The target was a DUF3077 domain-containing protein from an unclassified Pseudomonas.

Target sequence: MEGDDNVGEAKAVTAGELVIILGQYHSAIARLGSGIISLSGALKHSEDVDVKQAADEAWVKLNEFIDCMEGVADGLNALTQKKEA

Starting minibinder: MSEEIKTIEAYIEQTEDDIEDLEEKIESADEEQRELIENFINAKDAFKEFYENAAEIIEEEEA

The two are predicted to dock like this:
């Protein structure tokens, strides 16, 4: 008999279900990133010092966000490549 | 074609559209802004690659 340790199993989640949820979250975050890029780019040269400073700060945060997103994508792709090896 | 695969293909198409939009913004961007936008495009391209691979894997499981 295989699988003697059947203790505490929750409902199984398929890879497809995870990808769909991940894609929804990614899409939402991508919308915010694109919107902030457009807004801060338009305001970067404002004559209002407070507006320009806010746009500059948003640009710094965008760099951090993009680094994180690249790391997530790299990790996900590494998982798919291990199956090919 | 399953509903999941169609959804993932919609993610791919949205990502391609986002990349195209960002490429248009590069034309008016200064050098510092261009570098950031290019990095964002690279991240989106990596996600697109993941979606393409994920769709292929799911398609084979459904066969």
């Amino acid at each position: 008999m295989e699988g003697d340790d059947n203790v505490g199993e929750a409902k199984a989640v398929t890879a497809g279900e995870l990808v769909i949820i991940l894609g929804q979250y990614h899409s939402a975050i991508a919308r915010l990133g694109s919107g902030i890029i457009s807004l801060s780019g338009a305001l970067k040269h404002s004559e209002d010092v407070d507006v320009k400073q806010a746009a500059d700060e948003a640009w710094v945060k965008l760099n951090e966000f993009i680094d994180c997103m690249e790391g997530v994508a790299d990790g996900l792709n590494a998982l798919t490549q291990k199956k090919e090896a | 074609m399953s509903e999941e695969i169609k959804t993932i293909e919609a993610y791919i198409e949205q990502t391609e559209d986002d990349i195209e939009d960002l490429e248009e913004k590069i034309e008016s961007a200064d050098e510092e802004q261009r570098e950031l936008i290019e990095n964002f495009i690279n991240a989106k391209d990596a996600f697109k690659e993941f979606y393409e691979n994920a769709a292929e894997i799911i398609e084979e499981e459904e066969a």

All structures and binding outcomes here were computed predictions, not laboratory measurements.

## Design 1

The predicted effect of p.Gln14Asn + p.Glu32Leu + p.Tyr51Ile was, in short, far worse binding. Binder Gln14 and Tyr51 had hydrogen-bonded to target Ser27 and His26, respectively, while Glu32 only grazed the target. The mutant could not be placed reliably, so the loss of those bonds was only a possible cause.

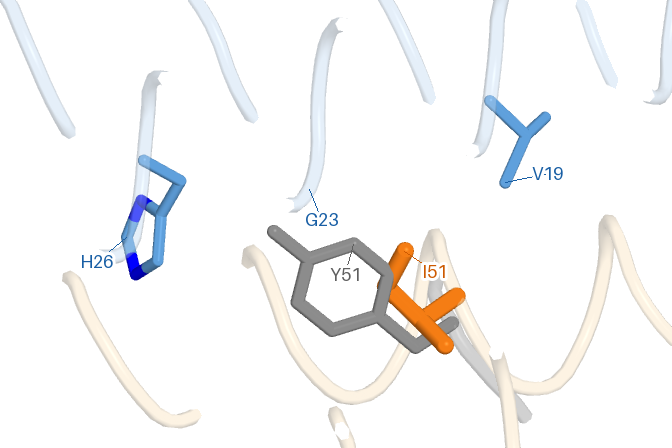
Binder p.Tyr51Ile, with the old side chain gray, the new one orange, and target Val19, Gly23 and His26 blue. These views use one predicted model apiece and draw its polar contacts as dashes; the description keeps to bonds found in a majority of the models.

## Design 2

For p.Tyr11Leu + p.Lys25Met + p.Ala46Gly, the computed verdict was neutral. In binder helix 1, Leu11 gave up tyrosine's hydrogen bonds to the backbone of target Ile20 and Gln24, while Met25 traded a bond to target Ser38 for packing against Ile37 and Ser38. Gly46 kept its backbone bond to target Asn77. Gains and losses may have cancelled.

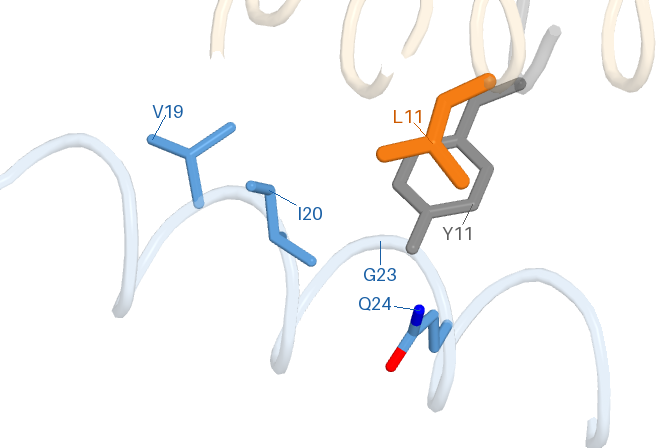
Binder p.Tyr11Leu near target Ile20, Gly23 and Gln24.

## Design 3

According to the prediction, p.Ala43Val made the binder better at holding the target. In binder helix 2, alanine had touched only target Glu70, whereas valine also reached Met69, probably filling spare nonpolar space. This design became the running best.

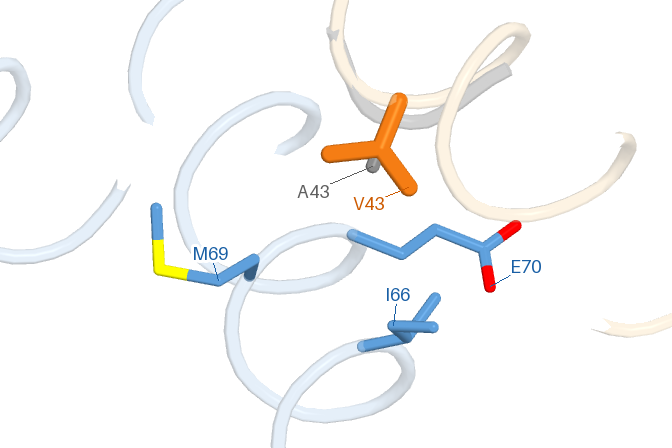
Binder p.Ala43Val near target Ile66, Met69 and Glu70.

## Design 4

Predicted affinity after p.Asn39Pro + p.Asn53Asp stood below that of the running best. Binder position 39 still brushed target Ile66, and 53 still rested on target Thr80, so contacts did not explain the decline. Proline, lacking an amide hydrogen, may have destabilized helix 2.

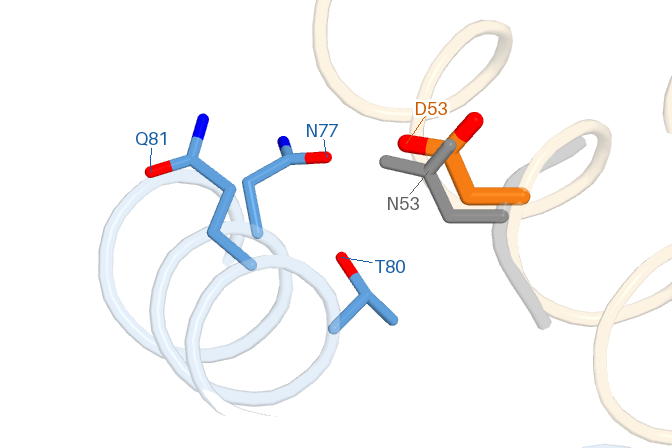
Binder p.Asn53Asp near target Asn77, Thr80 and Gln81.

## Design 5

In brief, p.Ala46Ser + p.Phe47Ile was predicted to be far worse. Binder Ser46 added a hydrogen bond to target Asn77, but Ile47 lost the phenyl ring's contacts with target Met69 and Val72, keeping His26 and Ala73. The lost packing probably outweighed the new bond.

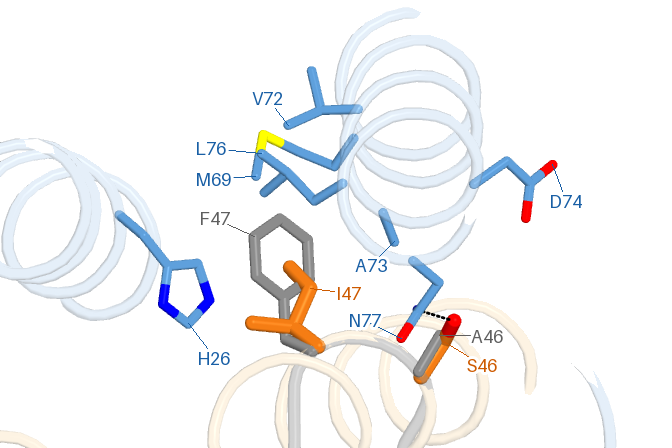
Binder p.Ala46Ser + p.Phe47Ile near target His26, Met69, Val72, Ala73 and Asn77.

## Design 6

The modelled verdict on p.Lys6Glu + p.Tyr11Leu + p.Gln33Glu was a loss. Binder position 6 stayed off the interface, Glu33 remained against target Trp59, and Leu11 touched only target Gly23. Binder Glu4 also came near the like-charged target Glu17. Since Leu11 had appeared in a neutral design, its missing hydrogen bonds were perhaps only part of the cause.

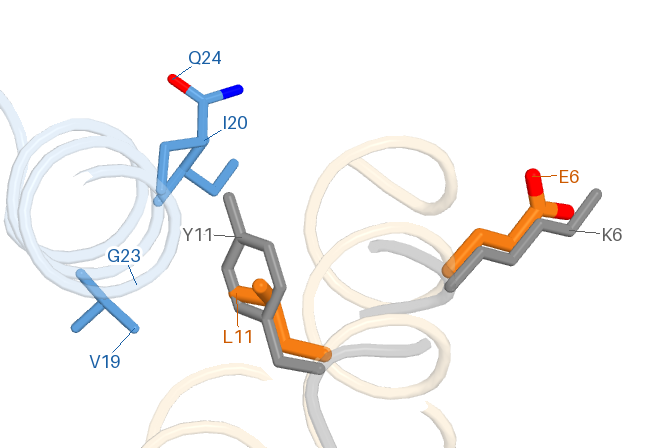
Binder p.Lys6Glu + p.Tyr11Leu, shown with target Ile20, Gly23 and Gln24.

## Design 7

By prediction, p.Glu4Gln + p.Ile8Leu weakened the binder's hold. Early in binder helix 1, Gln4 preserved packing against target Gly16 and Ile20, but Leu8 lost target Val19. Leucine's different branching may have fitted less well, although neither mutation was tested alone.

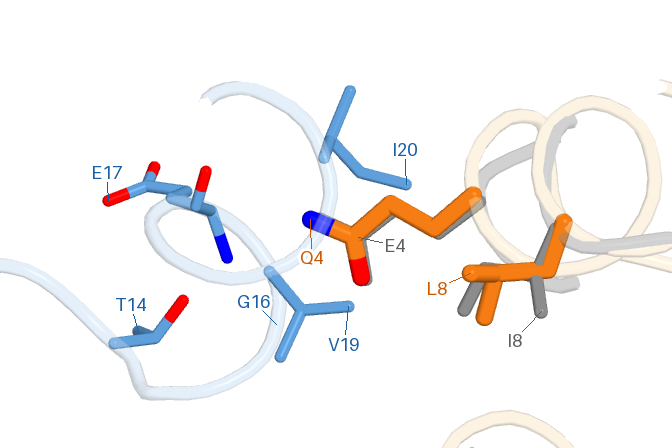
Binder p.Glu4Gln + p.Ile8Leu near target Gly16, Val19 and Ile20.

## Design 8

Computed affinity after p.Leu22Tyr + p.Glu32Arg + p.Ile58Ala fell far below that of the running best. Binder Tyr22 gained packing against target Ser34 and Ile37, but Ala58 no longer reached target Gly16. Arg32 paired with target Asp56, abandoning glutamate's salt bridge to target Lys44 and its contact with Trp59. Binder Asp18 also lost its bridge to target Arg31, so disrupted charge pairing plausibly contributed.

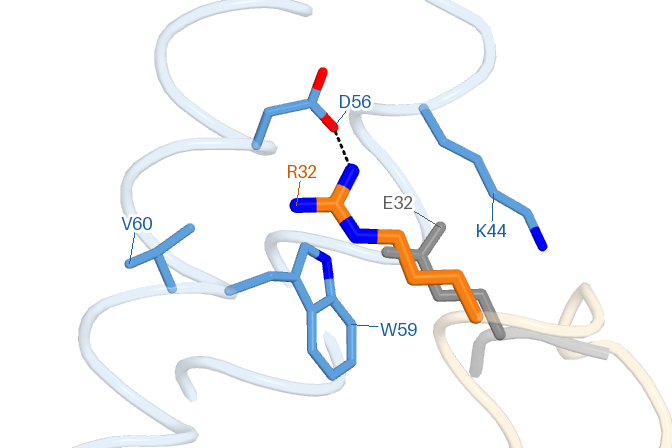
Binder p.Glu32Arg near target Lys44, Asp56 and Trp59.

## Design 9

The prediction for p.Gln33Asp + p.Phe47Val came down to two words: far worse. Binder Asp33 gained a salt bridge to target Lys44, but Val47 retained only target His26. As in design 5, a smaller branched side chain seemed unable to replace the aromatic ring.

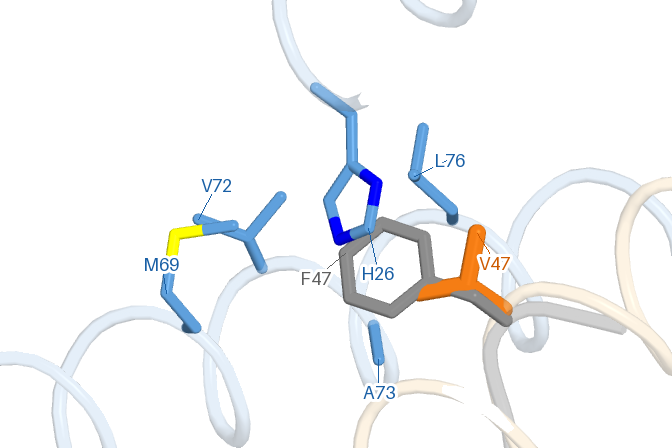
Binder p.Phe47Val near target His26, Met69, Val72 and Ala73.

## Design 10

For p.Glu16Gln + p.Asp18His + p.Gln33Glu, the predicted verdict was a gain. Binder position 16 made no lasting target contact. His18 exchanged a salt bridge with target Arg31 for packing against Ala30 and a hydrogen bond to Ser34, while binder Glu33 formed a bridge to target Lys44. The binder's own Lys44 left the like-charged target Arg31 and bonded to His26. Any of these changes could have helped, and all three mutations were carried forward.

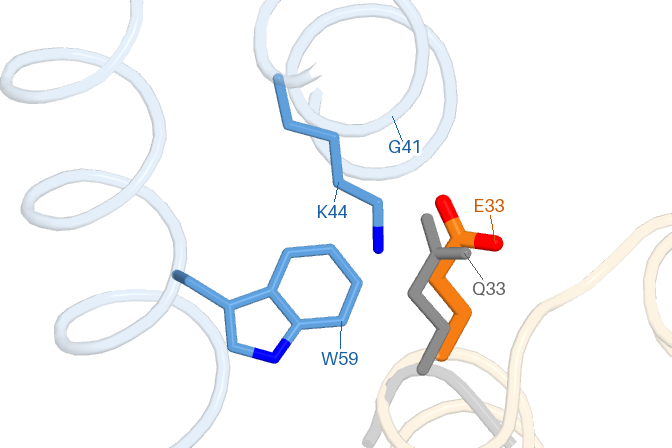
Binder p.Gln33Glu near target Gly41, Lys44 and Trp59.

## Design 11

Expected affinity after p.Ile57Leu stood level with that of the running best. Near the end of binder helix 2, either isomer lay against target Thr80, suggesting that branching mattered little there. The mutation was not kept.

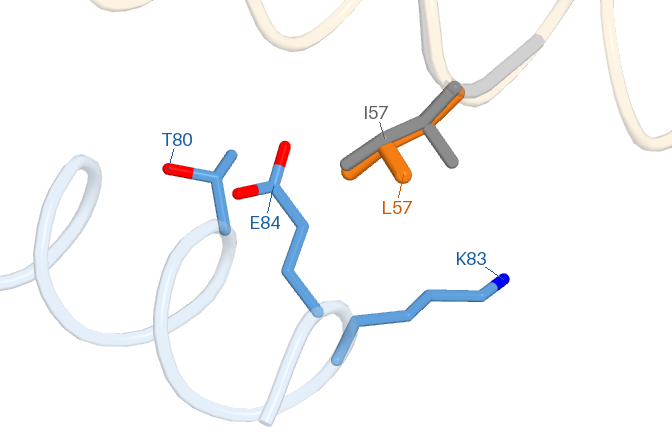
Binder p.Ile57Leu near target Thr80, Lys83 and Glu84.

## Design 12

In a word, the prediction for p.Lys25Met + p.Lys44Glu was better. Binder Met25 again replaced a hydrogen bond with packing against target Ile37 and Ser38. Binder Glu44 packed less than lysine but kept the bond to target His26, and its negative charge may have suited the region around target Arg31. Met25 had also featured in neutral design 2, so its share was uncertain. Both mutations joined the running best.

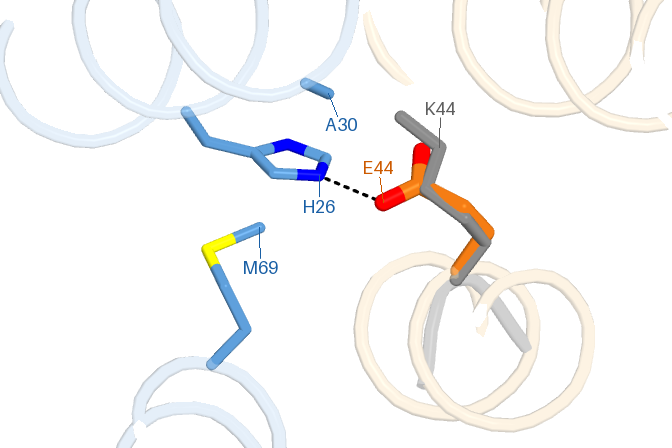
Binder p.Lys44Glu near target His26, Ala30 and Met69.

## Design 13

The computed verdict on p.Glu32Asp + p.Leu36Phe + p.Phe50Tyr was a loss. Binder Phe36 and Tyr50 kept their predecessors' partners, but Asp32 lost the salt bridge to target Lys44 and the hydrogen bond to Trp59. Aspartate was probably too short, though crowding by the larger residues remained possible.

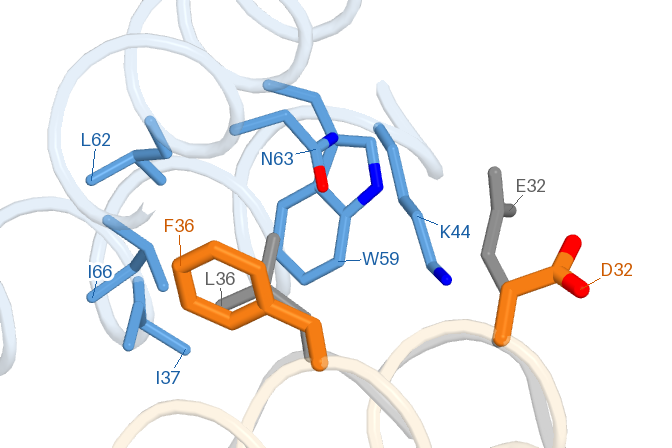
Binder p.Glu32Asp + p.Leu36Phe near target Ile37, Lys44, Trp59 and Ile66.

## Design 14

According to the prediction, p.Tyr11Lys + p.Asp21Lys + p.Leu36Ile left the binder far worse at holding the target. Binder Lys11 lost the bond to target Ile20, Lys21 lost the salt bridge to target Arg31, and Ile36 no longer met target Ile37. These losses probably added up.

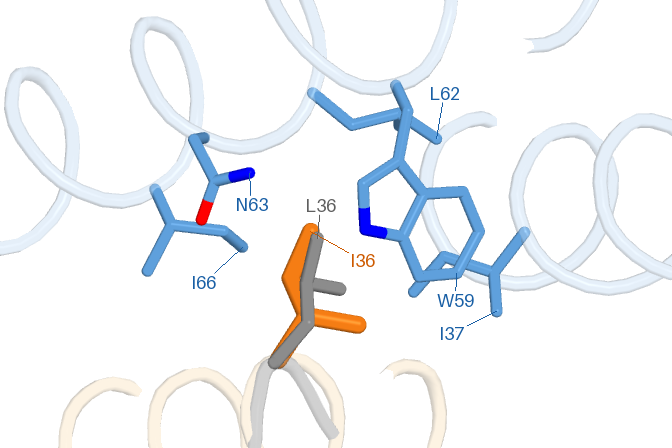
Binder p.Leu36Ile near target Ile37, Trp59, Leu62 and Ile66.

## Design 15

Modelled affinity after p.Ala46Gly roughly matched that of the running best. This binder position bonded to target Asn77 through its backbone, which likely made the methyl group dispensable. Alanine was retained.

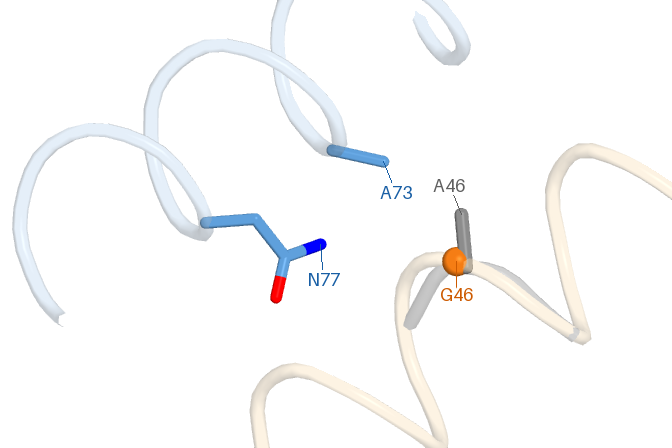
Binder p.Ala46Gly near target Ala73 and Asn77.

## Design 16

One word summed up the prediction for p.Asp21Tyr: neutral. Binder Tyr21 replaced the salt bridge to target Arg31 with packing against Ser34, apparently an even exchange. Aspartate stayed.

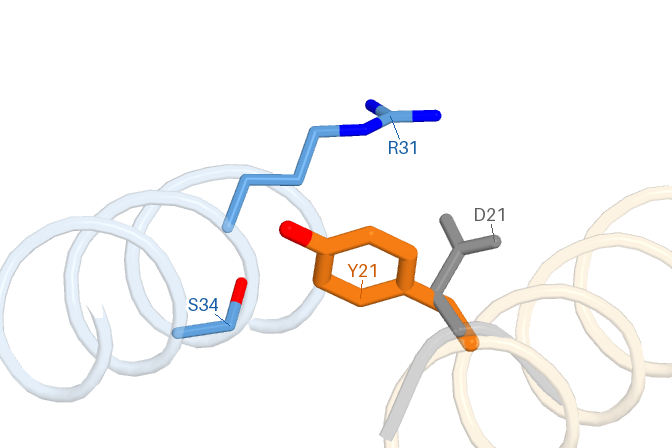
Binder p.Asp21Tyr near target Arg31 and Ser34.

## Design 17

For p.Phe40Ser + p.Ala46Asn, the predicted verdict was a loss. Binder Phe40 had covered target Ala30, Gly33, Ser34, Ile37, Phe65 and Ile66, whereas small, polar serine only skimmed the isoleucines. Asn46 kept the backbone bond to target Asn77, making the missing ring the likelier cause.

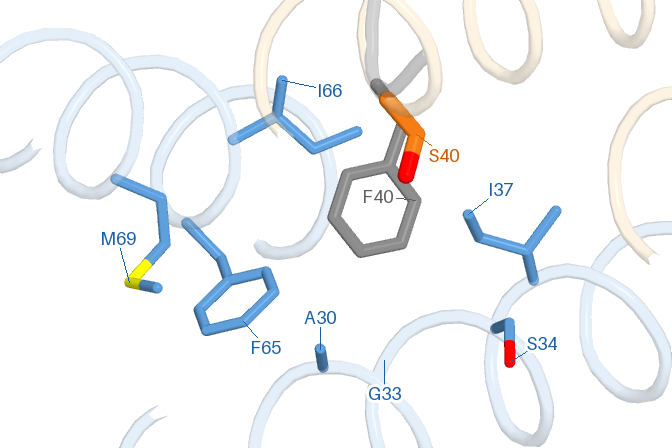
Binder p.Phe40Ser near target Ala30, Ile37, Phe65 and Ile66.

## The overall best

Design 12 was the overall best, with predicted binding far better than at the start. It carried p.Glu16Gln + p.Asp18His + p.Lys25Met + p.Gln33Glu + p.Ala43Val + p.Lys44Glu.

Final sequence: MSEEIKTIEAYIEQTQDHIEDLEEMIESADEEERELIENFINVEDAFKEFYENAAEIIEEEEA

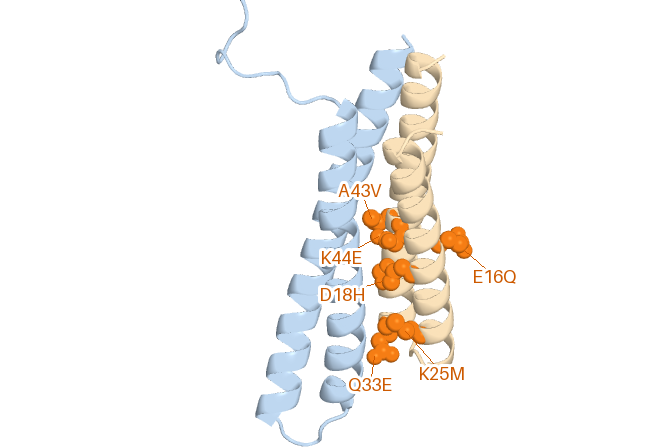
The final complex, with the target pale blue, the binder pale orange and the mutated side chains as orange spheres.

## What the predictions favored

The predictions favored a nonpolar face on binder helix 2: Leu36 and Phe40 against target Ile37 and Ile66, and Val43 and Phe47 around target Met69. Only valine's benefit was isolated, and the other preferences were inferred from combined mutations.

Around that face, the better designs placed binder glutamates 32 and 33 by target Lys44 and Trp59, and binder His18 by target Ser34. The best added binder Met25 against target Ile37 and binder Glu44 by target His26. It also retained binder Ile8 for packing and Tyr11, Gln14 and Tyr51 for hydrogen bonds. Binder positions 21, 46 and 57 tolerated tyrosine, glycine and leucine, respectively.

The predictions argued against shrinking the binder's aromatic residues at 40, 47 or 51, shortening Glu32 or reversing its charge, placing lysines at 11 and 21, and introducing proline within helix 2.